The binder covered a surface of loops and adjoining helices on an ArsC family protein from Ferrovum myxofaciens, where basic side chains lay among small hydrophobic patches. Every structure and outcome described here was predicted computationally, and none was tested at the bench.

Target sequence: MATIEFFEKNGCLNNARQKQLLEASGHTLITRNILTYPWTPKMLEDFFQSKSIIECFNPASPRIKSGEVVPSKVSVTEAIELMLSDPLLIRRPLMNIDGHLEVGFDQKKLHAWIGLESSLSDPESCQK

Starting binder, a 64-residue minibinder: NLPEEFEEFFEFLSNLSPEQRREFLRRFPPMREYMREKFKGFEDEDDMEDFLEYMIQRYRRRHQ

Here is the predicted structure of the unmutated complex.
């Protein structure tokens, strides 16, 4: 059982399924709105320490799909500035799990680490 | 720039929740399919809603 600060987009179906799975698994959630949360550069830098900056972008975001933002061509500093001004660019969810910061929802890692119940429905067509 | 007909559409959507937007588009499949064709790359409902949120933000900046 873990205490999880879960940074989500309101109305996101994937985030809703992820929350439901975590709660059904006995974890306590504190939900935050990723779009309105008062992010600082330091907070995002801390989340991104264990991953490449490319992995921290939401590849489905409108500005990446259009080619306006190209993750492979921006520095970490530029990426943080973009994400502060446009949180839709951030890979969802961001999680603080008992003080450990995670980007994205790696179901296999979380199952092995904190335990997850089996889903009643497949939340994604492609398993990780 | 948004076409004038889409400005009224995004103004309408800006007053709805993400859930209400999804329900509205489900009820009007031709509009949903039109948007899917115009804005290629939508893989699921969350991608569509991210696009709508982005366009609503742009609409609000123009009409602040």
């Amino acid at each position: 059982m873990a205490t999880i600060e879960f940074f989500e987009k309101n109305g996101c179906l994937n985030n809703a399924r992820q929350k439901q799975l975590l709660e059904a698994s006995g974890h306590t959630l504190i939900t935050r709105n990723i779009l309105t949360y008062p992010w600082t550069p330091k907070m995002l830098e801390d989340f991104f320490q264990s991953k490449s900056i490319i992995e921290c972008f939401n590849p489905a975001s409108p500005r990446i799909k259009s080619g306006e933002v190209v993750p492979s061509k921006v520095s970490v500093t530029e990426a943080i500035e973009l994400m502060l001004s446009d949180p839709l660019l951030i890979r969802r969810p961001l999680m603080n799990i008992d003080g450990h910061l995670e980007v994205g929802f790696d179901q296999k890692k979380l199952h092995a680490w904190i335990g997850l119940e089996s889903s009643l429905s497949d939340p994604e067509s492609c398993q990780k | 720039n948004l076409p004038e007909e889409f400005e009224e559409f995004f103004e309408f959507l800006s007053n709805l929740s993400p859930e209400q937007r999804r329900e509205f588009l489900r009820r009007f499949p031709p509009m949903r399919e039109y948007m899917r064709e115009k804005f290629k790359g939508f893989e699921d409902e969350d991608d569509m809603e991210d696009f709508l949120e982005y366009m609503i933000q742009r609409y609000r900046r123009r009409h602040q």

Most starting contacts came from the binder's fourth helix, where Asp46 met target Cys12, Leu13 and Asn14, Glu49, Asp50 and Glu53 surrounded target Lys9, and Tyr54 lay against target Pro62 and Arg63. Binder Pro18 and Arg22, in the second helix, reached target Gly11, and the backbone of binder Gly41 hydrogen-bonded to target Lys65. Each variant was compared with the parent sequence, the best design up to that point.

P18T/R22M/D50M was expected to reduce affinity sharply, and the binder could not be placed reliably. Asp50 had formed salt bridges with target Lys9 and Arg92 and a hydrogen bond with Asn58, while Arg22 had bonded to the Gly11 backbone. Methionine could replace neither charge, a plausible cause, although the three substitutions were not separated.

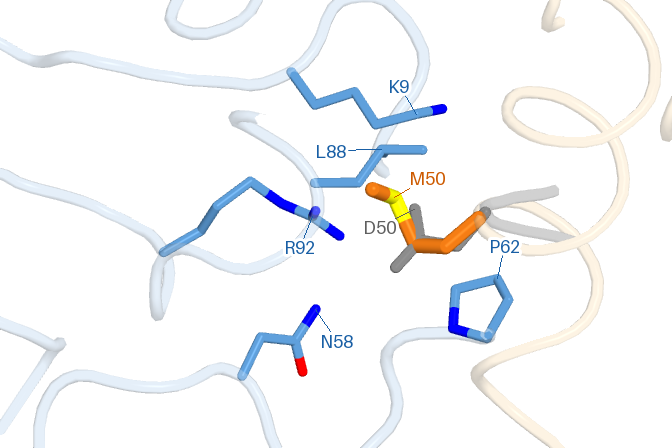
D50M laid onto the earlier pose near target Lys9, Asn58 and Arg92, with the old side chain gray, the new one orange and target residues blue. Dashes in these pictures mark polar contacts in a single prediction; the description keeps to bonds found in a majority of the models.

F39Y/F51M was expected to enhance affinity and became the parent sequence. Phe51, in the fourth helix, had only grazed target Pro62, whereas Met51 settled against it, and binder Asp50 gained contact with target Leu88. A flexible nonpolar chain may have fitted the proline ring better. Position 39, in the third helix, had no stable contact with either side chain, and its share was unknown.

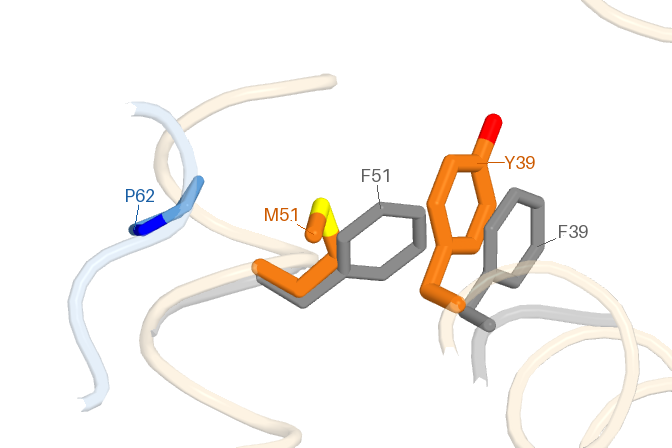
F39Y/F51M with target Pro62.

For R22H/Y54A, affinity was expected to fall, and the parent sequence was kept. His22 preserved arginine's contacts with target Gly11 and Leu13, but Ala54 retained only Pro62 and lost Arg63. Binder Pro18 moved from target Gly11 to Asn10, and binder Glu19 and Phe42 picked up Gly11 and Lys65, respectively. These gains apparently did not make up for the broad tyrosine ring.

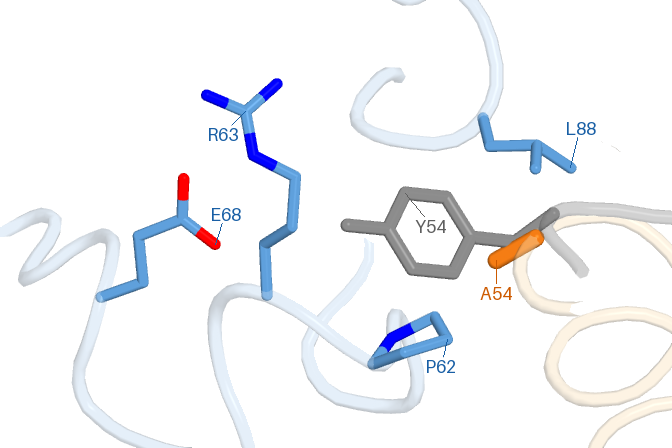
Y54A beside target Pro62, Arg63, Glu68 and Leu88.

R36E/D44E brought an expected gain in affinity and was carried forward. In the loop before the fourth helix, Asp44 had scarcely reached target Asn14, but Glu44 hydrogen-bonded to it. The extra methylene probably brought the carboxylate within range of the amide. Position 36 remained off the interface, though a contribution from its charge reversal could not be excluded.

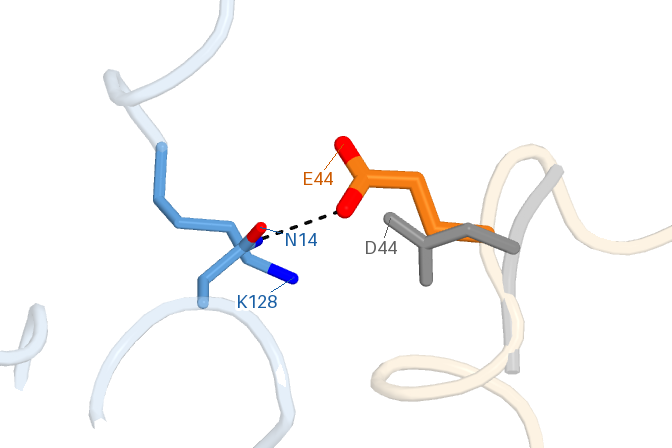
D44E near target Asn14 and Lys128.

With P18L/Y39M/Y54Q, a large drop in affinity was expected, and no dependable binding arrangement emerged. In the parent sequence, Pro18 touched target Gly11, the Tyr39 backbone now bonded to target Lys65, and Tyr54 covered Pro62 and Arg63. Glutamine lacked a flat aromatic face for that patch, but either accompanying substitution could also have mattered.

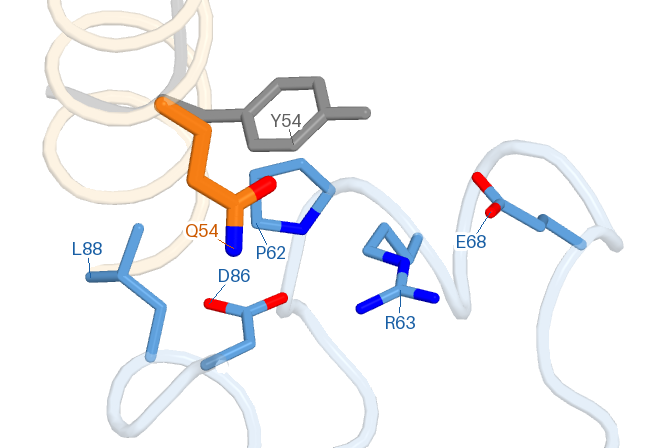
Y54Q laid onto the earlier pose, with target Pro62, Arg63 and Glu68.

P18H/E45G was expected to weaken binding greatly. His18 kept the contact with target Gly11 and added Asn10, including a hydrogen bond to its backbone, while Gly45 gave up a marginal contact with target Leu13. Binder Asp47 traded target Ala60 for a salt bridge with Lys65, and the bond from binder Glu44 to Asn14 disappeared. Glycine may have loosened the start of the fourth helix, displacing its neighbor.

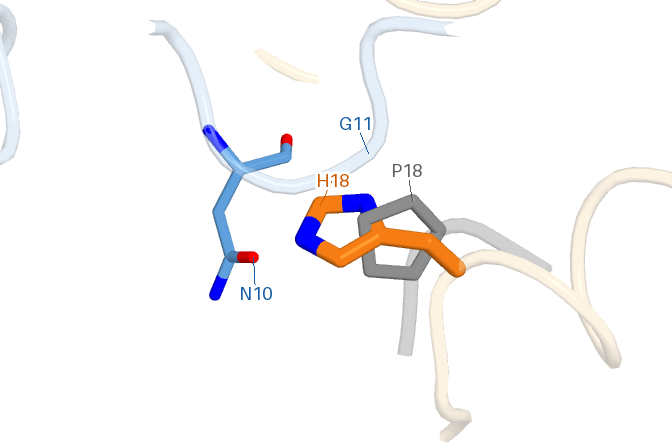
P18H next to target Asn10 and Gly11.

Affinity was expected to decline steeply with D46S/Y59W, whose position on the target was uncertain. Asp46 had rested against target Cys12 and Leu13, hydrogen-bonding to the backbone of Leu13 and Asn14 and to the Asn14 side chain. Short, neutral serine may have been unable to sustain that network in this setting. Tyr59 had made no lasting contact, so any effect of tryptophan was unexplained.

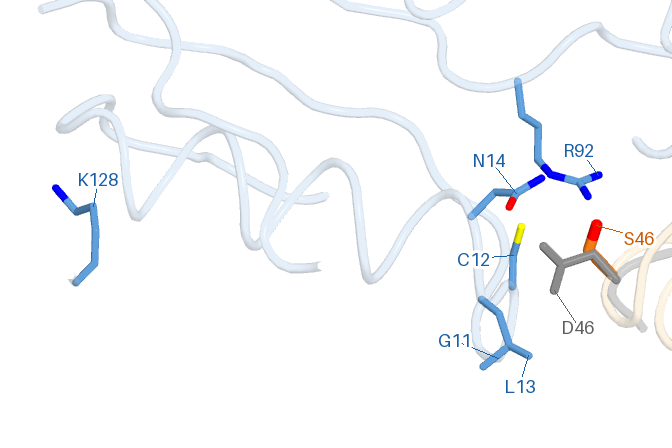
D46S with target Cys12, Leu13 and Asn14.

E44Y/E45R carried a large expected loss of affinity and yielded no trustworthy pose. Glu44 had bonded to target Asn14, and Glu45 had brushed Leu13. Replacing these acids with a bulky ring and a positive charge probably suited neither the local hydrogen bonding nor the basic character of the site.

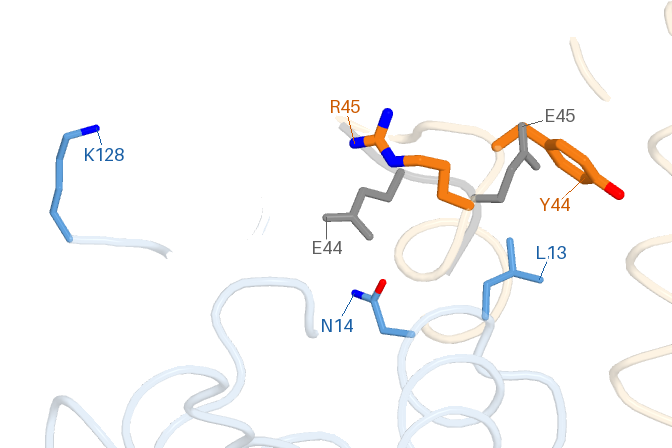
E44Y/E45R near target Leu13, Asn14 and Lys128.

E44I/D46E/E53T was expected to reduce affinity substantially. Ile44 lost the bond to target Asn14, and Glu46 held none of aspartate's contacts despite having the same charge. Thr53 stayed against target Lys9 and Leu88, hydrogen-bonding to the lysine, but lost Leu35. Binder Tyr39 gained target Lys65 and Ser66, and binder Asp47 again exchanged Ala60 for Lys65. With positions 44 and 46 both disengaged, the Cys12–Asn14 segment appeared to have lost its main anchors.

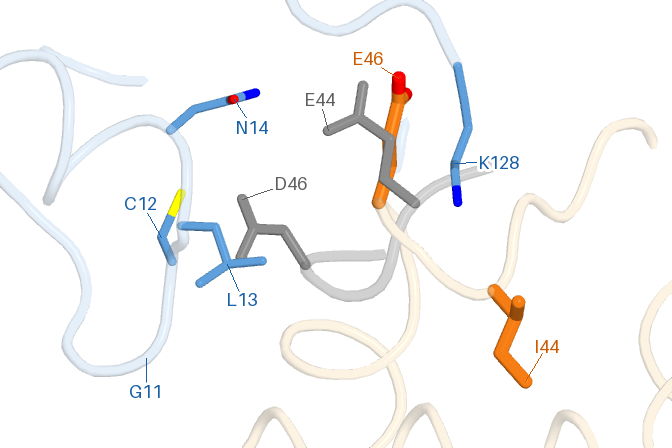
E44I/D46E beside target Cys12, Leu13 and Asn14.

The expected effect of D46Y/Y54D was a severe reduction in affinity, with no reliable placement of the binder. Tyrosine was probably too bulky for aspartate's niche against target Cys12, Leu13 and Asn14. At position 54, a small charged group replaced the ring covering target Pro62 and Arg63, so separate parts of the interface were altered at once.

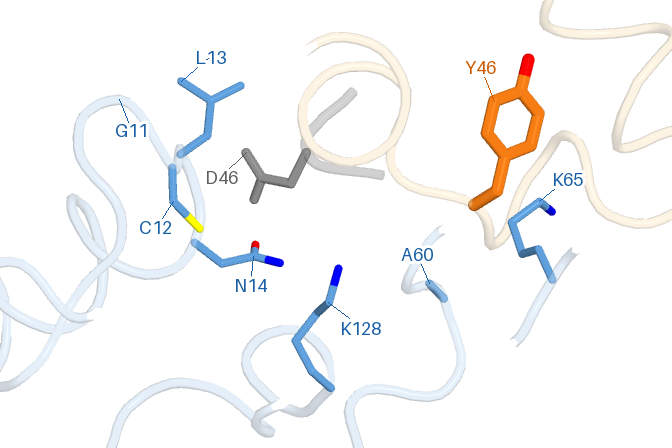
D46Y laid onto the earlier pose, near target Cys12, Leu13 and Asn14.

E49S/Y54Q was expected to lower affinity markedly, and its binding mode was unresolved. Serine could not reproduce the salt bridge from Glu49 to target Lys9, and glutamine again removed the ring from Pro62 and Arg63. Every replacement of Tyr54 had accompanied a predicted loss, which suggested a need for the aromatic group, although none was made alone.

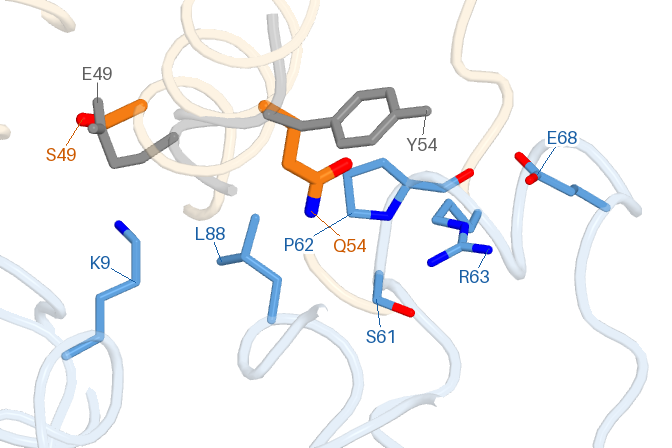
E49S/Y54Q laid onto the earlier pose, with target Lys9, Pro62 and Arg63.

K40G/G41S/D46S was expected to enhance affinity and became the parent sequence. The pose shifted: Ser46 left target Cys12, Leu13 and Asn14 and hydrogen-bonded to Lys9, while binder Glu44 gained a bond to the Leu13 backbone. In the loop, Gly40 lightly touched target Lys65, which Lys40 had not, and Ser41 kept the backbone bond to it. Binder Tyr39 gained contact with Lys65 and Ser66, whereas binder Pro18 and Arg22 let go of the target.

Since D46S had accompanied a large predicted loss when paired with Y59W, its effect evidently depended on context. Moving the loop's glycine may have permitted a new fit in which Glu44 took over part of the role of Asp46.

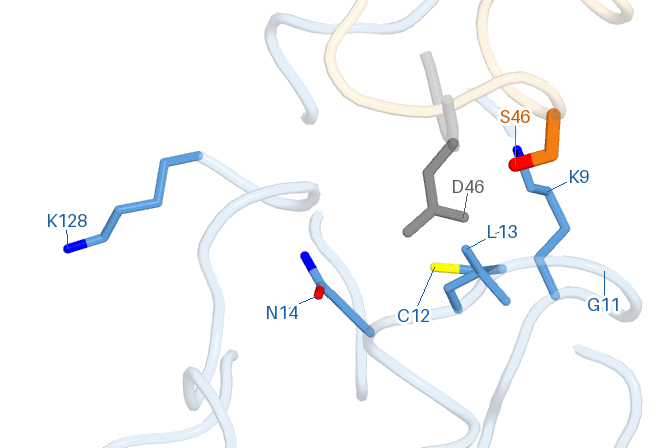
D46S among target Lys9, Cys12, Leu13 and Asn14.

Y34W/M48R/R60K was expected to leave affinity essentially unchanged and was not adopted. These positions, in the third and fourth helices, made no persistent target contact before or after substitution, consistent with their tolerance of added bulk or charge.

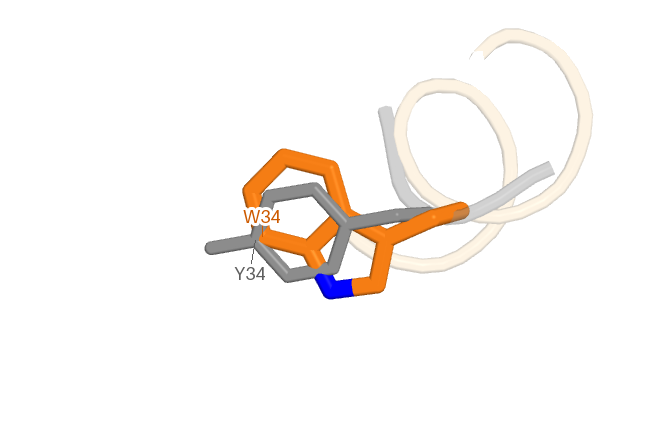
Y34W, with no target residue close enough to be drawn.

No appreciable change in affinity was expected from E11D/R27N, so the parent sequence stood. Shortening an acid in the first helix and removing a positive charge from the second left both positions away from the interface.

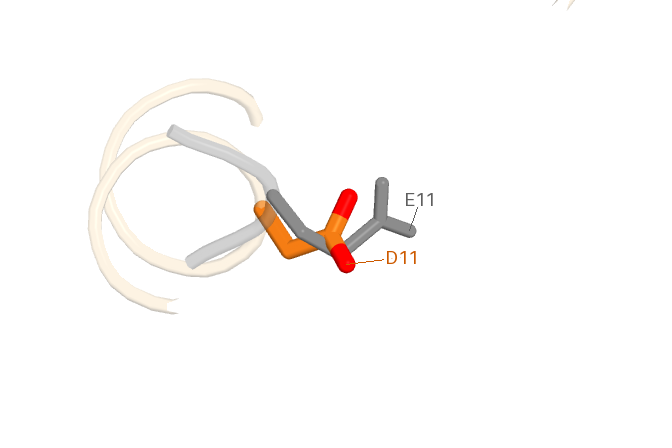
E11D, with no target residue within drawing range.

For M31L/K38A, expected affinity stayed about level, and neither substitution was retained. Both lay in the third helix without a stable target contact, and leucine and alanine, which are comfortable in helices, created none.

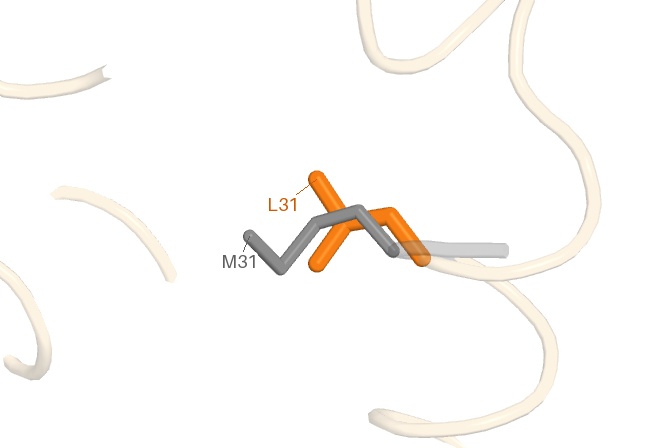
M31L, without any target residue near enough to show.

S14V/R27N/M48R was expected to enhance affinity and was carried forward. None of these binder positions engaged the target steadily before or after, so the contacts did not explain the gain. R27N and M48R had each appeared in a neutral variant, which hinted at Val14 in the first helix, but S14V was never isolated.

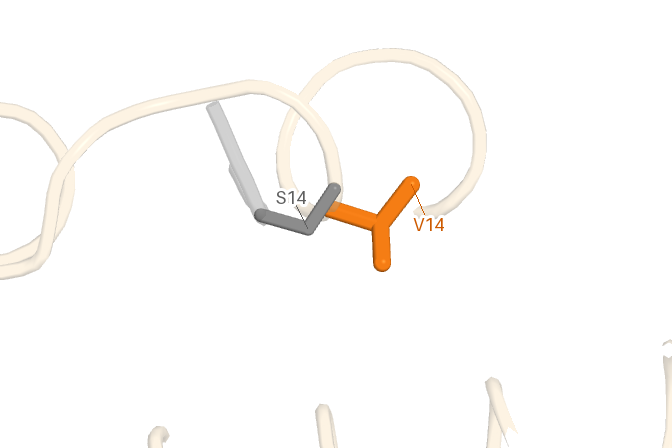
S14V, with no target residue close enough to appear.

D47P/D50E was expected to reduce affinity drastically, leaving the pose undetermined. Both aspartates had formed salt bridges with target Lys9, and Asp50 had also nestled against Pro62 and Leu88. Proline removed a charge and may have distorted the fourth helix, while glutamate may have been too long for the space at position 50.

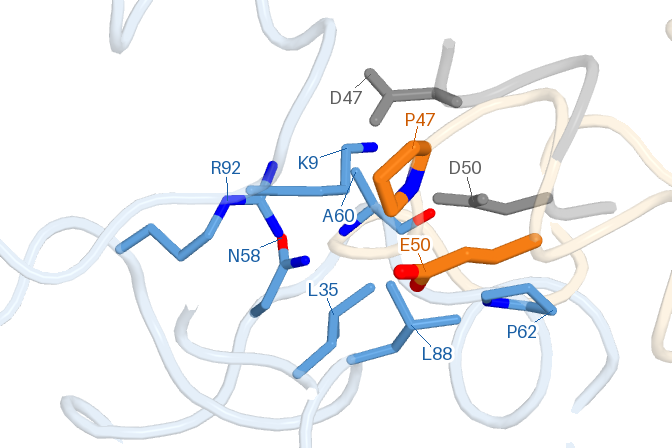
D47P/D50E laid onto the earlier pose, near target Lys9, Pro62 and Leu88.

The best design overall was the S14V/R27N/M48R variant, which also carried F39Y/F51M, R36E/D44E and K40G/G41S/D46S. Its affinity was expected to be far higher than that of the starting binder, and its interface was modelled with confidence.

Final binder: NLPEEFEEFFEFLVNLSPEQRREFLRNFPPMREYMEEKYGSFEEESDREDMLEYMIQRYRRRHQ

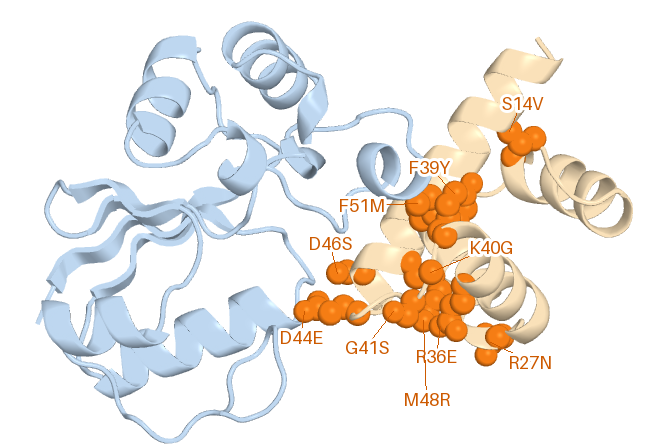
The whole final complex, with the target pale blue, the binder pale orange and side chains that differ from the start as orange spheres.

The predictions favored a binder whose fourth helix and preceding loop carried most of the interface. Around target Lys9, they favored short acids at binder positions 47 and 50, with Ser46 as a hydrogen-bonding partner in the shifted pose. At target Cys12, Leu13 and Asn14, they favored the reach of binder Glu44, which bonded to backbone and side chain, while binder Glu43 also bonded to Asn14.

Target Pro62 was best served in the models by flexible, nonpolar Met51 and aromatic Tyr54. That tyrosine also lay against target Arg63 and Ser66 and hydrogen-bonded to Ser66 and Glu68, and binder Arg58 formed a salt bridge with Glu68. Target Lys65 was held by the backbones of binder Tyr39 and Ser41 and by contact with Tyr39, Phe42 and Met51.

Although the evidence came from combined substitutions, the predictions argued against losing the ring at 54, nonpolar or aromatic residues at 44, larger side chains at 46 or 50, stripping acids from around target Lys9, and glycine at 45 or proline at 47 early in the fourth helix.